The target was a bacterial phosphoribosyl-AMP cyclohydrolase.

Target sequence: MTTDPIEPKCREQGSEFLPKFDSNGLLSAVVTHAETAEVLMVAFMDREALDATIASGEAHFHSRSRGRLWKKGESSGHVLKVAEIGVDCDQDALVLRCHPQGPTCHTGAASCFYRRLEDGSLHRV

Starting antibody Fv, with heavy (HC) and light (LC) chains each numbered sequentially: VH: EVQLVQSGAEVKKPGSSVKVSCKASGGNSRIGVLSWVRQAPGQGLEWMGVIILLQDTTNYAQKFQGRVTITADESTSTAYMELSSLRSEDTAVYYCARLFDEPWYFDSWGQGTLVTVSS VL: NFMLTQPHSVSESPGKTVTISCTRSSGSITSSDVQWYQQRPGSAPTTVIYEDSNRPSGVPDRFSGSIDSSSNSASLTISGLKTEDEADYYCQSDEIKTDIIVFGGGTKLTVL

Predicted starting complex, target first:
């Protein structure tokens, strides 16, 4: 018996924002560059992170390793200013279209996707 | 580039308290997530605790639990460490060090504050 | 609550290579990232390696970090040793769920 009382058709066909969190209380968030559409990073949000993101306009996530809220750029200043939130068809994943205020990757790269899998090995792009 | 500037050296008597300040200035001057680390003369680095401003939480090394208080004020970009019931073995250089938001590593260190505990 | 064990001192000649070990006492070395800091006398530490093997901007590529899960250890390797590399070196890791940070005991590097 599911603890989610919402019928799938309400999420898929309605206009109400009804984010669907998984059994760990998380949903996926894909961050893209608002101007180029480049994928910058993928992270996870719980309800707290989603609410903080909406309230501030700056991306917050849930750290699965530390089990708590974190704000991209809280120390570094490299915040992700959210221009748009896209919601997938069953509302269990989001696309955050952002204006990054510096490198998105902690490595200093513009995107965390700085390597490509080719012939079984990783190559920098 | 951010700089962490600490308050000046202190000479304290046993049984008293000391409060060391650490101000972030320059480039990105946020406190965010910050630890205090001390180093007794000729000894290694000893972590004391961390403040996480987003979560309004602190975590302390067990050795210092009950004697140390770490606070911060983002409006002044300043963190503080207060150590009470001072003993001679608390003589050390006290560093503040800022943690990168994710992953955690110390991306900036203060210059250090010498605290000498003697009668 | 784990410990990180480093040799007390290491020495090597200029131009040679030195490796400083950092062994974790309990739990896996791979359960969290390992950082390395350099501290010259009278100065605050500076980061030379973060996330096991990454170098901050400005750190020469002759500094490298690695993990050996079979010995439950991390290593800092400095090739092409220079006299300015003479310093104390500390490894650091953390207990992620509790936000407890642990430093190794430190290694004094002498360049002879």
């Amino acid at each position: 018996m599911t603890t989610d009382p919402i019928e799938p058709k309400c999420r898929e066909q309605g206009s109400e924002f009804l984010p669907k969190f998984d059994s760990n209380g998380l949903l996926s968030a894909v961050v893209t560059h608002a101007e180029t559409a480049e994928v910058l990073m993928v992270a996870f949000m719980d309800r707290e992170a989603l609410d903080a993101t909406i309230a501030s306009g700056e991306a917050h996530f849930h750290s699965r390793s530390r089990g708590r809220l974190w704000k991209k750029g809280e120390s570094s200043g490299h915040v992700l200013k959210v221009a748009e939130i896209g919601v997938d068809c069953d509302q269990d994943a989001l696309v955050l279209r952002c204006h990054p205020q510096g490198p998105t990757c902690h490595t200093g790269a513009a995107s965390c996707f700085y390597r490509r899998l080719e012939d079984g090995s990783l190559h920098r792009v | 580039e951010v700089q962490l500037v600490q308050s000046g050296a202190e000479v304290k008597k046993p049984g008293s308290s000391v409060k060391v300040s650490c101000k972030a200035s320059g480039g990105n001057s946020r406190i965010g997530v910050l630890s205090w680390v001390r180093q007794a003369p000729g000894q290694g680095l000893e972590w004391m605790g961390v403040i996480i401003l987003l979560q309004d939480t602190t975590n302390y090394a067990q050795k210092f639990q009950g004697r140390v208080t770490i606070t911060a004020d983002e409006s002044t970009s300043t963190a503080y460490m207060e150590l009470s019931s001072l003993r001679s073995e608390d003589t050390a250089v006290y560093y503040c060090a800022r943690l990168f938001d994710e992953p955690w590593y110390f991306d900036s260190w203060g210059q250090g504050t010498l605290v000498t505990v003697s009668s | 609550n784990f410990m990180l064990t480093q040799p007390h001192s290491v020495s090597e000649s200029p131009g040679k290579t030195v490796t400083i070990s950092c062994t974790r006492s309990s739990g896996s070395i791979t359960s969290s990232d390992v950082q390395w800091y350099q501290q010259r006398p009278g100065s605050a530490p500076t980061t030379v390696i973060y996330e096991d093997s990454n170098r901050p901007s400005g750190v020469p590529d002759r500094f490298s970090g690695s993990i050996d899960s079979s010995s439950n250890s991390a290593s800092l390797t400095i090739s092409g040793l220079k006299t300015e590399d003479e310093a104390d070196y500390y490894c650091q890791s953390d207990e992620i769920k509790t936000d407890i940070i642990v430093f190794g005991g430190g290694t004094k590097l002498t360049v002879l």

All structures and binding outcomes here were predicted by computation, not measured.

The first design carried HC Arg98Tyr, and computed binding went down. In CDR-H3, the arginine had rested against target Ser75 and hydrogen-bonded to its backbone. The mutant could not be placed reliably on the target, so loss of that bond was only a possible cause. The starting sequence remained the working design.

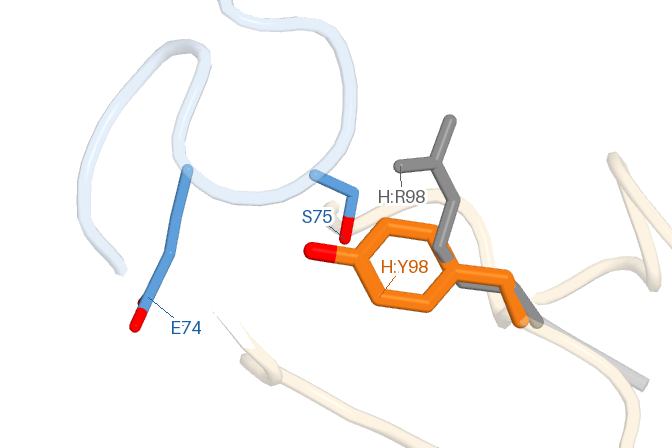
HC Arg98Tyr beside target Glu74 and Ser75, with the old side chain in gray, the new one in orange and target residues in blue. These views use one predicted model apiece and draw its polar contacts as dashes; only those that persist from model to model count as bonds in the text.

With HC Gln55His, in CDR-H2, computed binding went up. Histidine kept the glutamine's contact with target Arg68 and its hydrogen bond to the backbone of target Leu69, and it also packed against that leucine. Elsewhere, HC Arg30 settled against target Ser75 and Gly77. The added packing probably helped, and this became the working design.

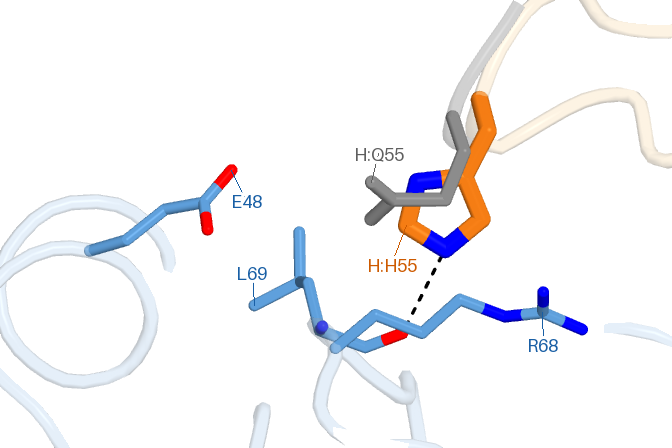
HC Gln55His with target Glu48, Arg68 and Leu69.

HC Leu54Ile + HC His55Arg + HC Trp104Phe sent computed binding sharply down. In CDR-H2, the isoleucine still met target Leu69 but traded target Trp70 and Glu74 for Lys71. The arginine lost its hold on target Leu69 and lay against target Arg68, a potentially unfavorable pairing of positive charges. In CDR-H3, phenylalanine preserved the contact with target Arg66. No single mutation could be blamed, and none was kept.

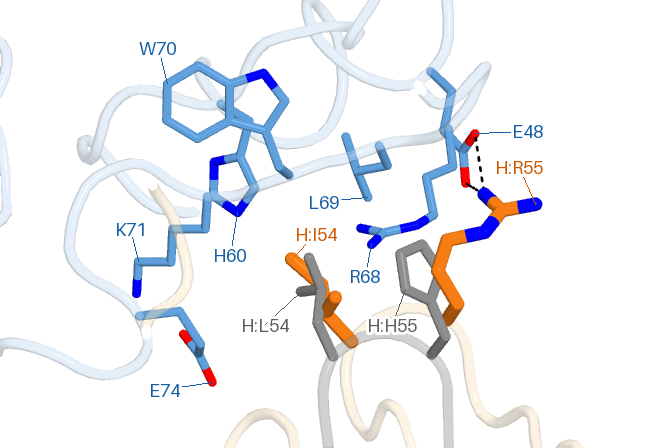
HC Leu54Ile + HC His55Arg near target Arg68, Leu69, Trp70, Lys71 and Glu74.

For HC Leu99Phe + HC Asp101Asn + LC Asn54Thr, computed binding fell steeply. HC Asp101, in CDR-H3, had hydrogen-bonded to target Trp70, Gly73, Ser75 and Ser76, whereas asparagine bonded only to target Glu74. HC Phe99 lost the leucine's backbone bond to target Ser75, and the CDR-L2 mutation removed only glancing contact with target His106 and Thr107. The broken network seemed the likeliest cause, though the effects were not separated.

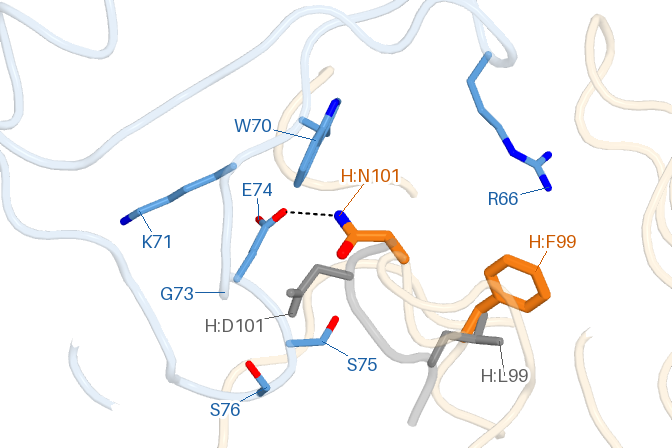
HC Leu99Phe + HC Asp101Asn with target Trp70, Gly73, Glu74, Ser75 and Ser76.

The next design, HC Arg98Asn, lowered computed binding greatly. The shorter asparagine only grazed target Ser75 and made no bond to its backbone. HC Asn28 also lost its bond there, and HC Arg30 left target Ser75 and Gly77. Together with the tyrosine result, this suggested that the site needed arginine's combination of flexible reach and hydrogen-bond donors.

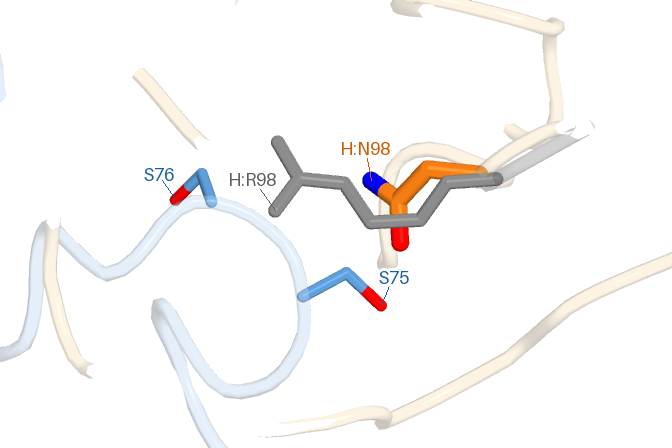
HC Arg98Asn next to target Ser75 and Ser76.

HC Ile31Glu + HC Leu99Asn + HC Asp101Trp took computed binding far down. The isoleucine, in CDR-H1, had only brushed target Ser75, while the leucine had bonded to it through the backbone. Tryptophan was unlikely to reproduce the aspartate's hydrogen bonds, but no dependable model of the complex emerged to show the new contacts.

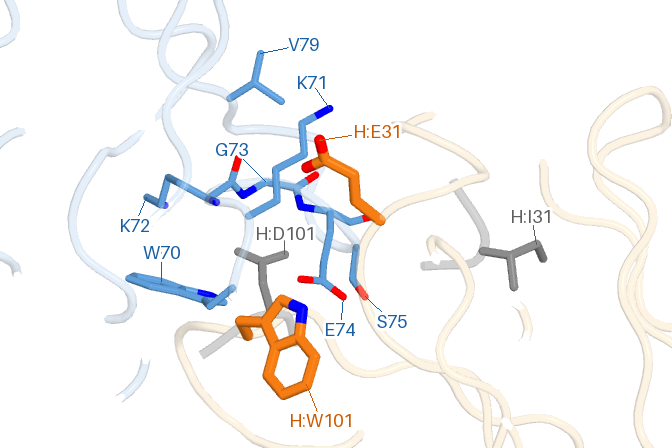
HC Ile31Glu + HC Asp101Trp, overlaid on the earlier design's pose, with target Trp70 through Ser75 and Val79.

When HC Asp101Leu was made alone, computed binding went down. Leucine lay against target Trp70 but made none of the aspartate's hydrogen bonds, and HC Phe100 lost contact with target Ser76. A carboxylate can accept bonds from several backbone amides in a loop, which probably explained why a hydrocarbon of similar size was a poor substitute.

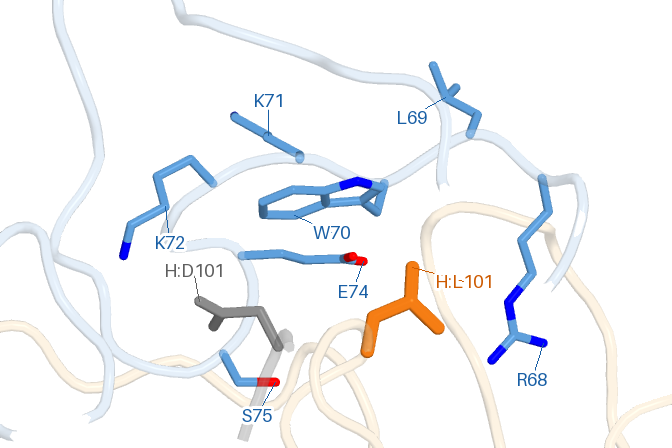
HC Asp101Leu among target Trp70, Lys71, Glu74 and Ser75.

At the neighboring CDR-H3 position, HC Phe100Leu reduced computed binding. The ring had packed against target Ser76 and His106, whereas leucine only skimmed target Ser75 and Ser76. HC Asp101 also lost its hydrogen bonds to target Ser76, so the ring may have both supplied packing and steadied its neighbor.

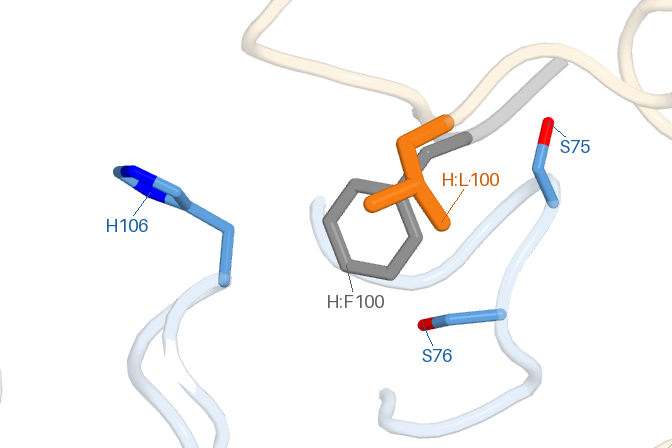
HC Phe100Leu with target Ser75, Ser76 and His106.

HC Leu99Arg produced a large drop in computed binding. The backbone hydrogen bond to target Ser75 survived, but the new side chain brought a positive charge near target Arg68. Repulsion was a plausible cause, as was difficulty fitting a long, charged residue where leucine had been.

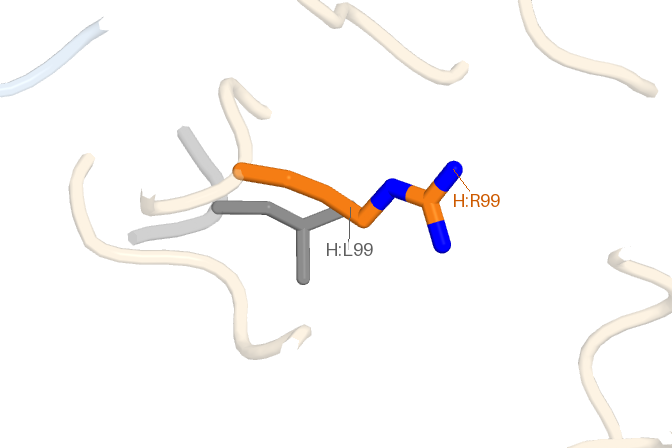
HC Leu99Arg, with no target residue near enough to be drawn.

In CDR-H1, HC Arg30Phe left computed binding essentially unchanged. Phenylalanine covered target Ser75 and Gly77 as arginine had, and it removed a positive charge near target Lys71, but HC Asn28 lost its bond to the backbone of target Ser75. These effects may have canceled. The working design still carried only HC Gln55His.

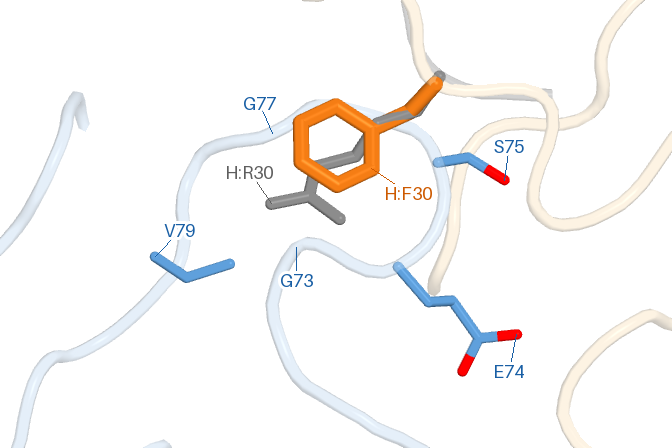
HC Arg30Phe near target Glu74, Ser75, Gly77 and Val79.

With HC Ile52Met + HC His55Leu + LC Ile96His, computed binding rose. In CDR-L3, histidine kept the packing against target Ser65 and Arg66, and exchanged a backbone hydrogen bond to that arginine for a bond to the serine. HC Leu55 still packed against target Arg68 and Leu69, though without the earlier hydrogen bond, and HC Met52, in CDR-H2, hardly reached the target. Elsewhere, HC Leu54 gained contact with target His60, and HC Glu102 formed a salt bridge with target Arg66. The gain could not be assigned to one mutation, and all three entered the working design.

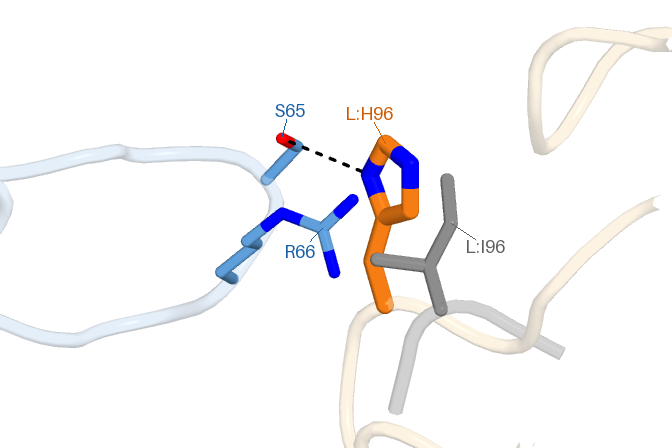
LC Ile96His beside target Ser65 and Arg66.

After LC His96Lys, computed binding stayed about level. Lysine retained the packing against target Ser65 and Arg66, but gave up the bond to the serine and put a like charge beside the arginine. New hydrogen bonds from LC Tyr50 and LC Lys97 to the target backbone, at His106 and Arg64 respectively, may have compensated. Histidine was retained.

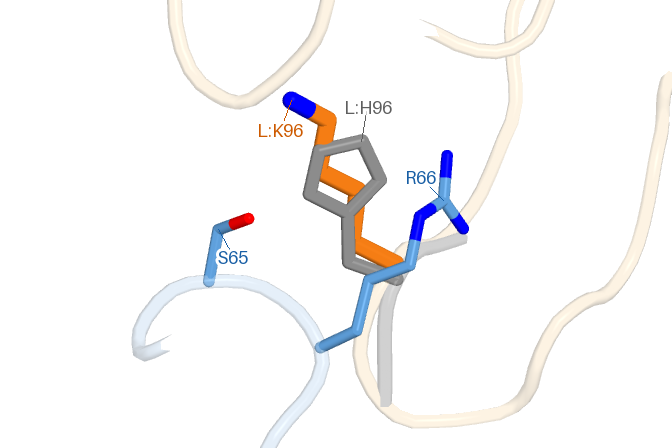
LC His96Lys beside target Ser65 and Arg66.

HC Arg30Gly brought computed binding down. Without a side chain, the position no longer reached target Ser75 and Gly77, and HC Val33 lost its packing against target Glu74. Contacts gained elsewhere apparently did not make up the difference. Since phenylalanine had been tolerated here, bulk seemed to matter more than charge.

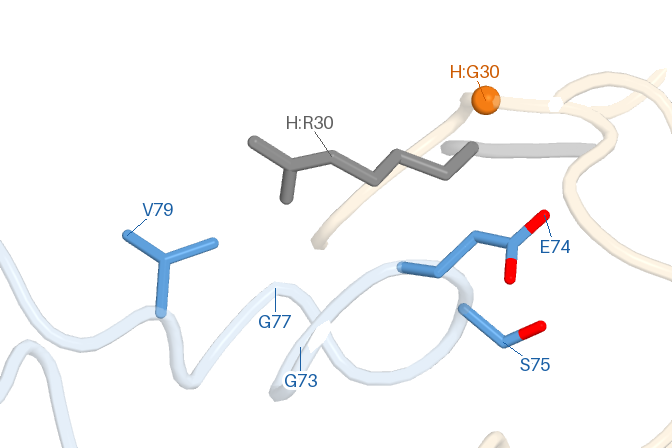
HC Arg30Gly with target Glu74, Ser75, Gly77 and Val79.

The combination HC Val33Ile + HC Arg98Tyr + LC Asp94Ser drove computed binding far down. The valine, in CDR-H1, had touched target Glu74 and bonded through its backbone to target Ser75, while the aspartate, in CDR-L3, had formed a salt bridge with target Arg66. Serine could not supply that charge, and the tyrosine had already been unfavorable alone. The modeled complex was too uncertain to show what each mutation did.

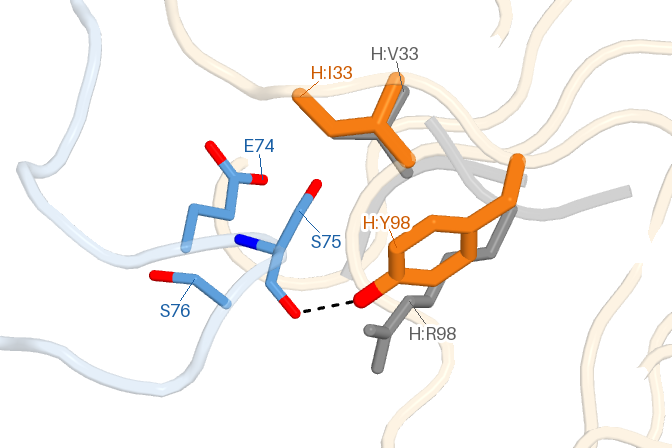
HC Val33Ile + HC Arg98Tyr near target Glu74, Ser75 and Ser76.

HC Met52Ile restored the starting residue, and computed binding went up. Both side chains only grazed target Arg68, with isoleucine also brushing target Glu74, so direct contacts did little to explain the result. Elsewhere, HC Asp101 gained packing against target Trp70, and LC Lys97 bonded to the backbone of target Arg64. The reversion joined the working design, and implied that the earlier gain had come from one or both of the methionine's companion mutations.

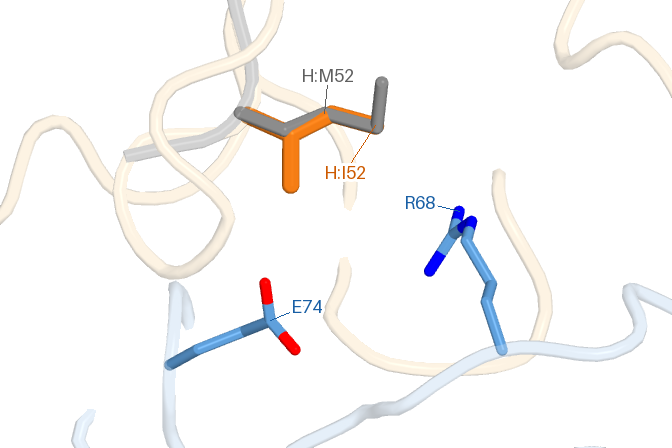
HC Met52Ile with target Arg68 and Glu74.

With HC Gly32Pro, in CDR-H1, computed binding dropped sharply. Proline pressed against target Glu74 and Ser75, which glycine had scarcely touched, but HC Arg30 and HC Val33 lost their packing on the same target loop. Its ring probably forced a backbone shape that displaced these neighbors, and the mutation was discarded.

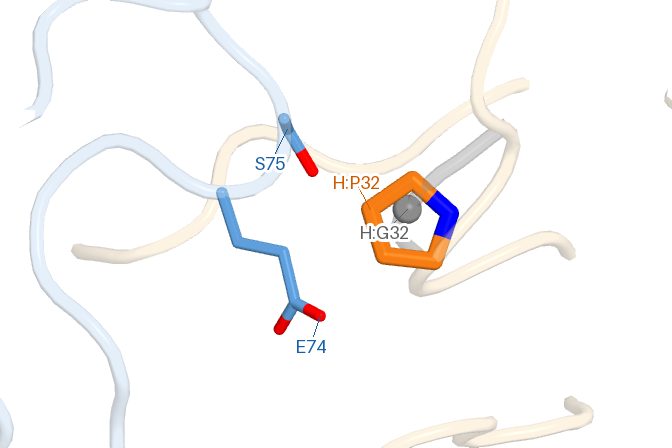
HC Gly32Pro next to target Glu74 and Ser75.

The best design overall differed from the start by HC Gln55Leu + LC Ile96His. Its computed binding was far higher, and its interface was predicted with confidence.

Final sequence: VH: EVQLVQSGAEVKKPGSSVKVSCKASGGNSRIGVLSWVRQAPGQGLEWMGVIILLLDTTNYAQKFQGRVTITADESTSTAYMELSSLRSEDTAVYYCARLFDEPWYFDSWGQGTLVTVSS VL: NFMLTQPHSVSESPGKTVTISCTRSSGSITSSDVQWYQQRPGSAPTTVIYEDSNRPSGVPDRFSGSIDSSSNSASLTISGLKTEDEADYYCQSDEHKTDIIVFGGGTKLTVL

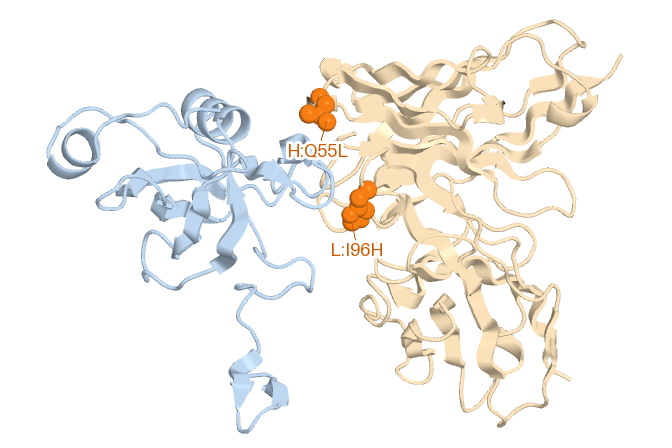
The whole final complex, with the target in pale blue, the binder in pale orange and side chains that differ from the start as orange spheres.

The predictions favored a binder that held the target loop from Gly73 to Gly77 with hydrogen bonds, chiefly from the small, acidic HC Asp101 and the long, basic HC Arg98. Around these they favored an aromatic ring at HC 100, a sizable side chain at HC 30, leucine at HC 99 and glycine at HC 32. Along the target strand from Arg68 to Lys71, the best design packed leucines at HC 54 and HC 55. At target Ser65 and Arg66, histidine and lysine served about equally at LC 96, while LC Asp94, LC Asp99 and HC Glu102 supplied negative charge, although those acids were never tested singly. The predictions argued against adding positive charge near target Arg68, placing proline at HC 32, or giving up the hydrogen bonds to the target loop in exchange for hydrophobic contact.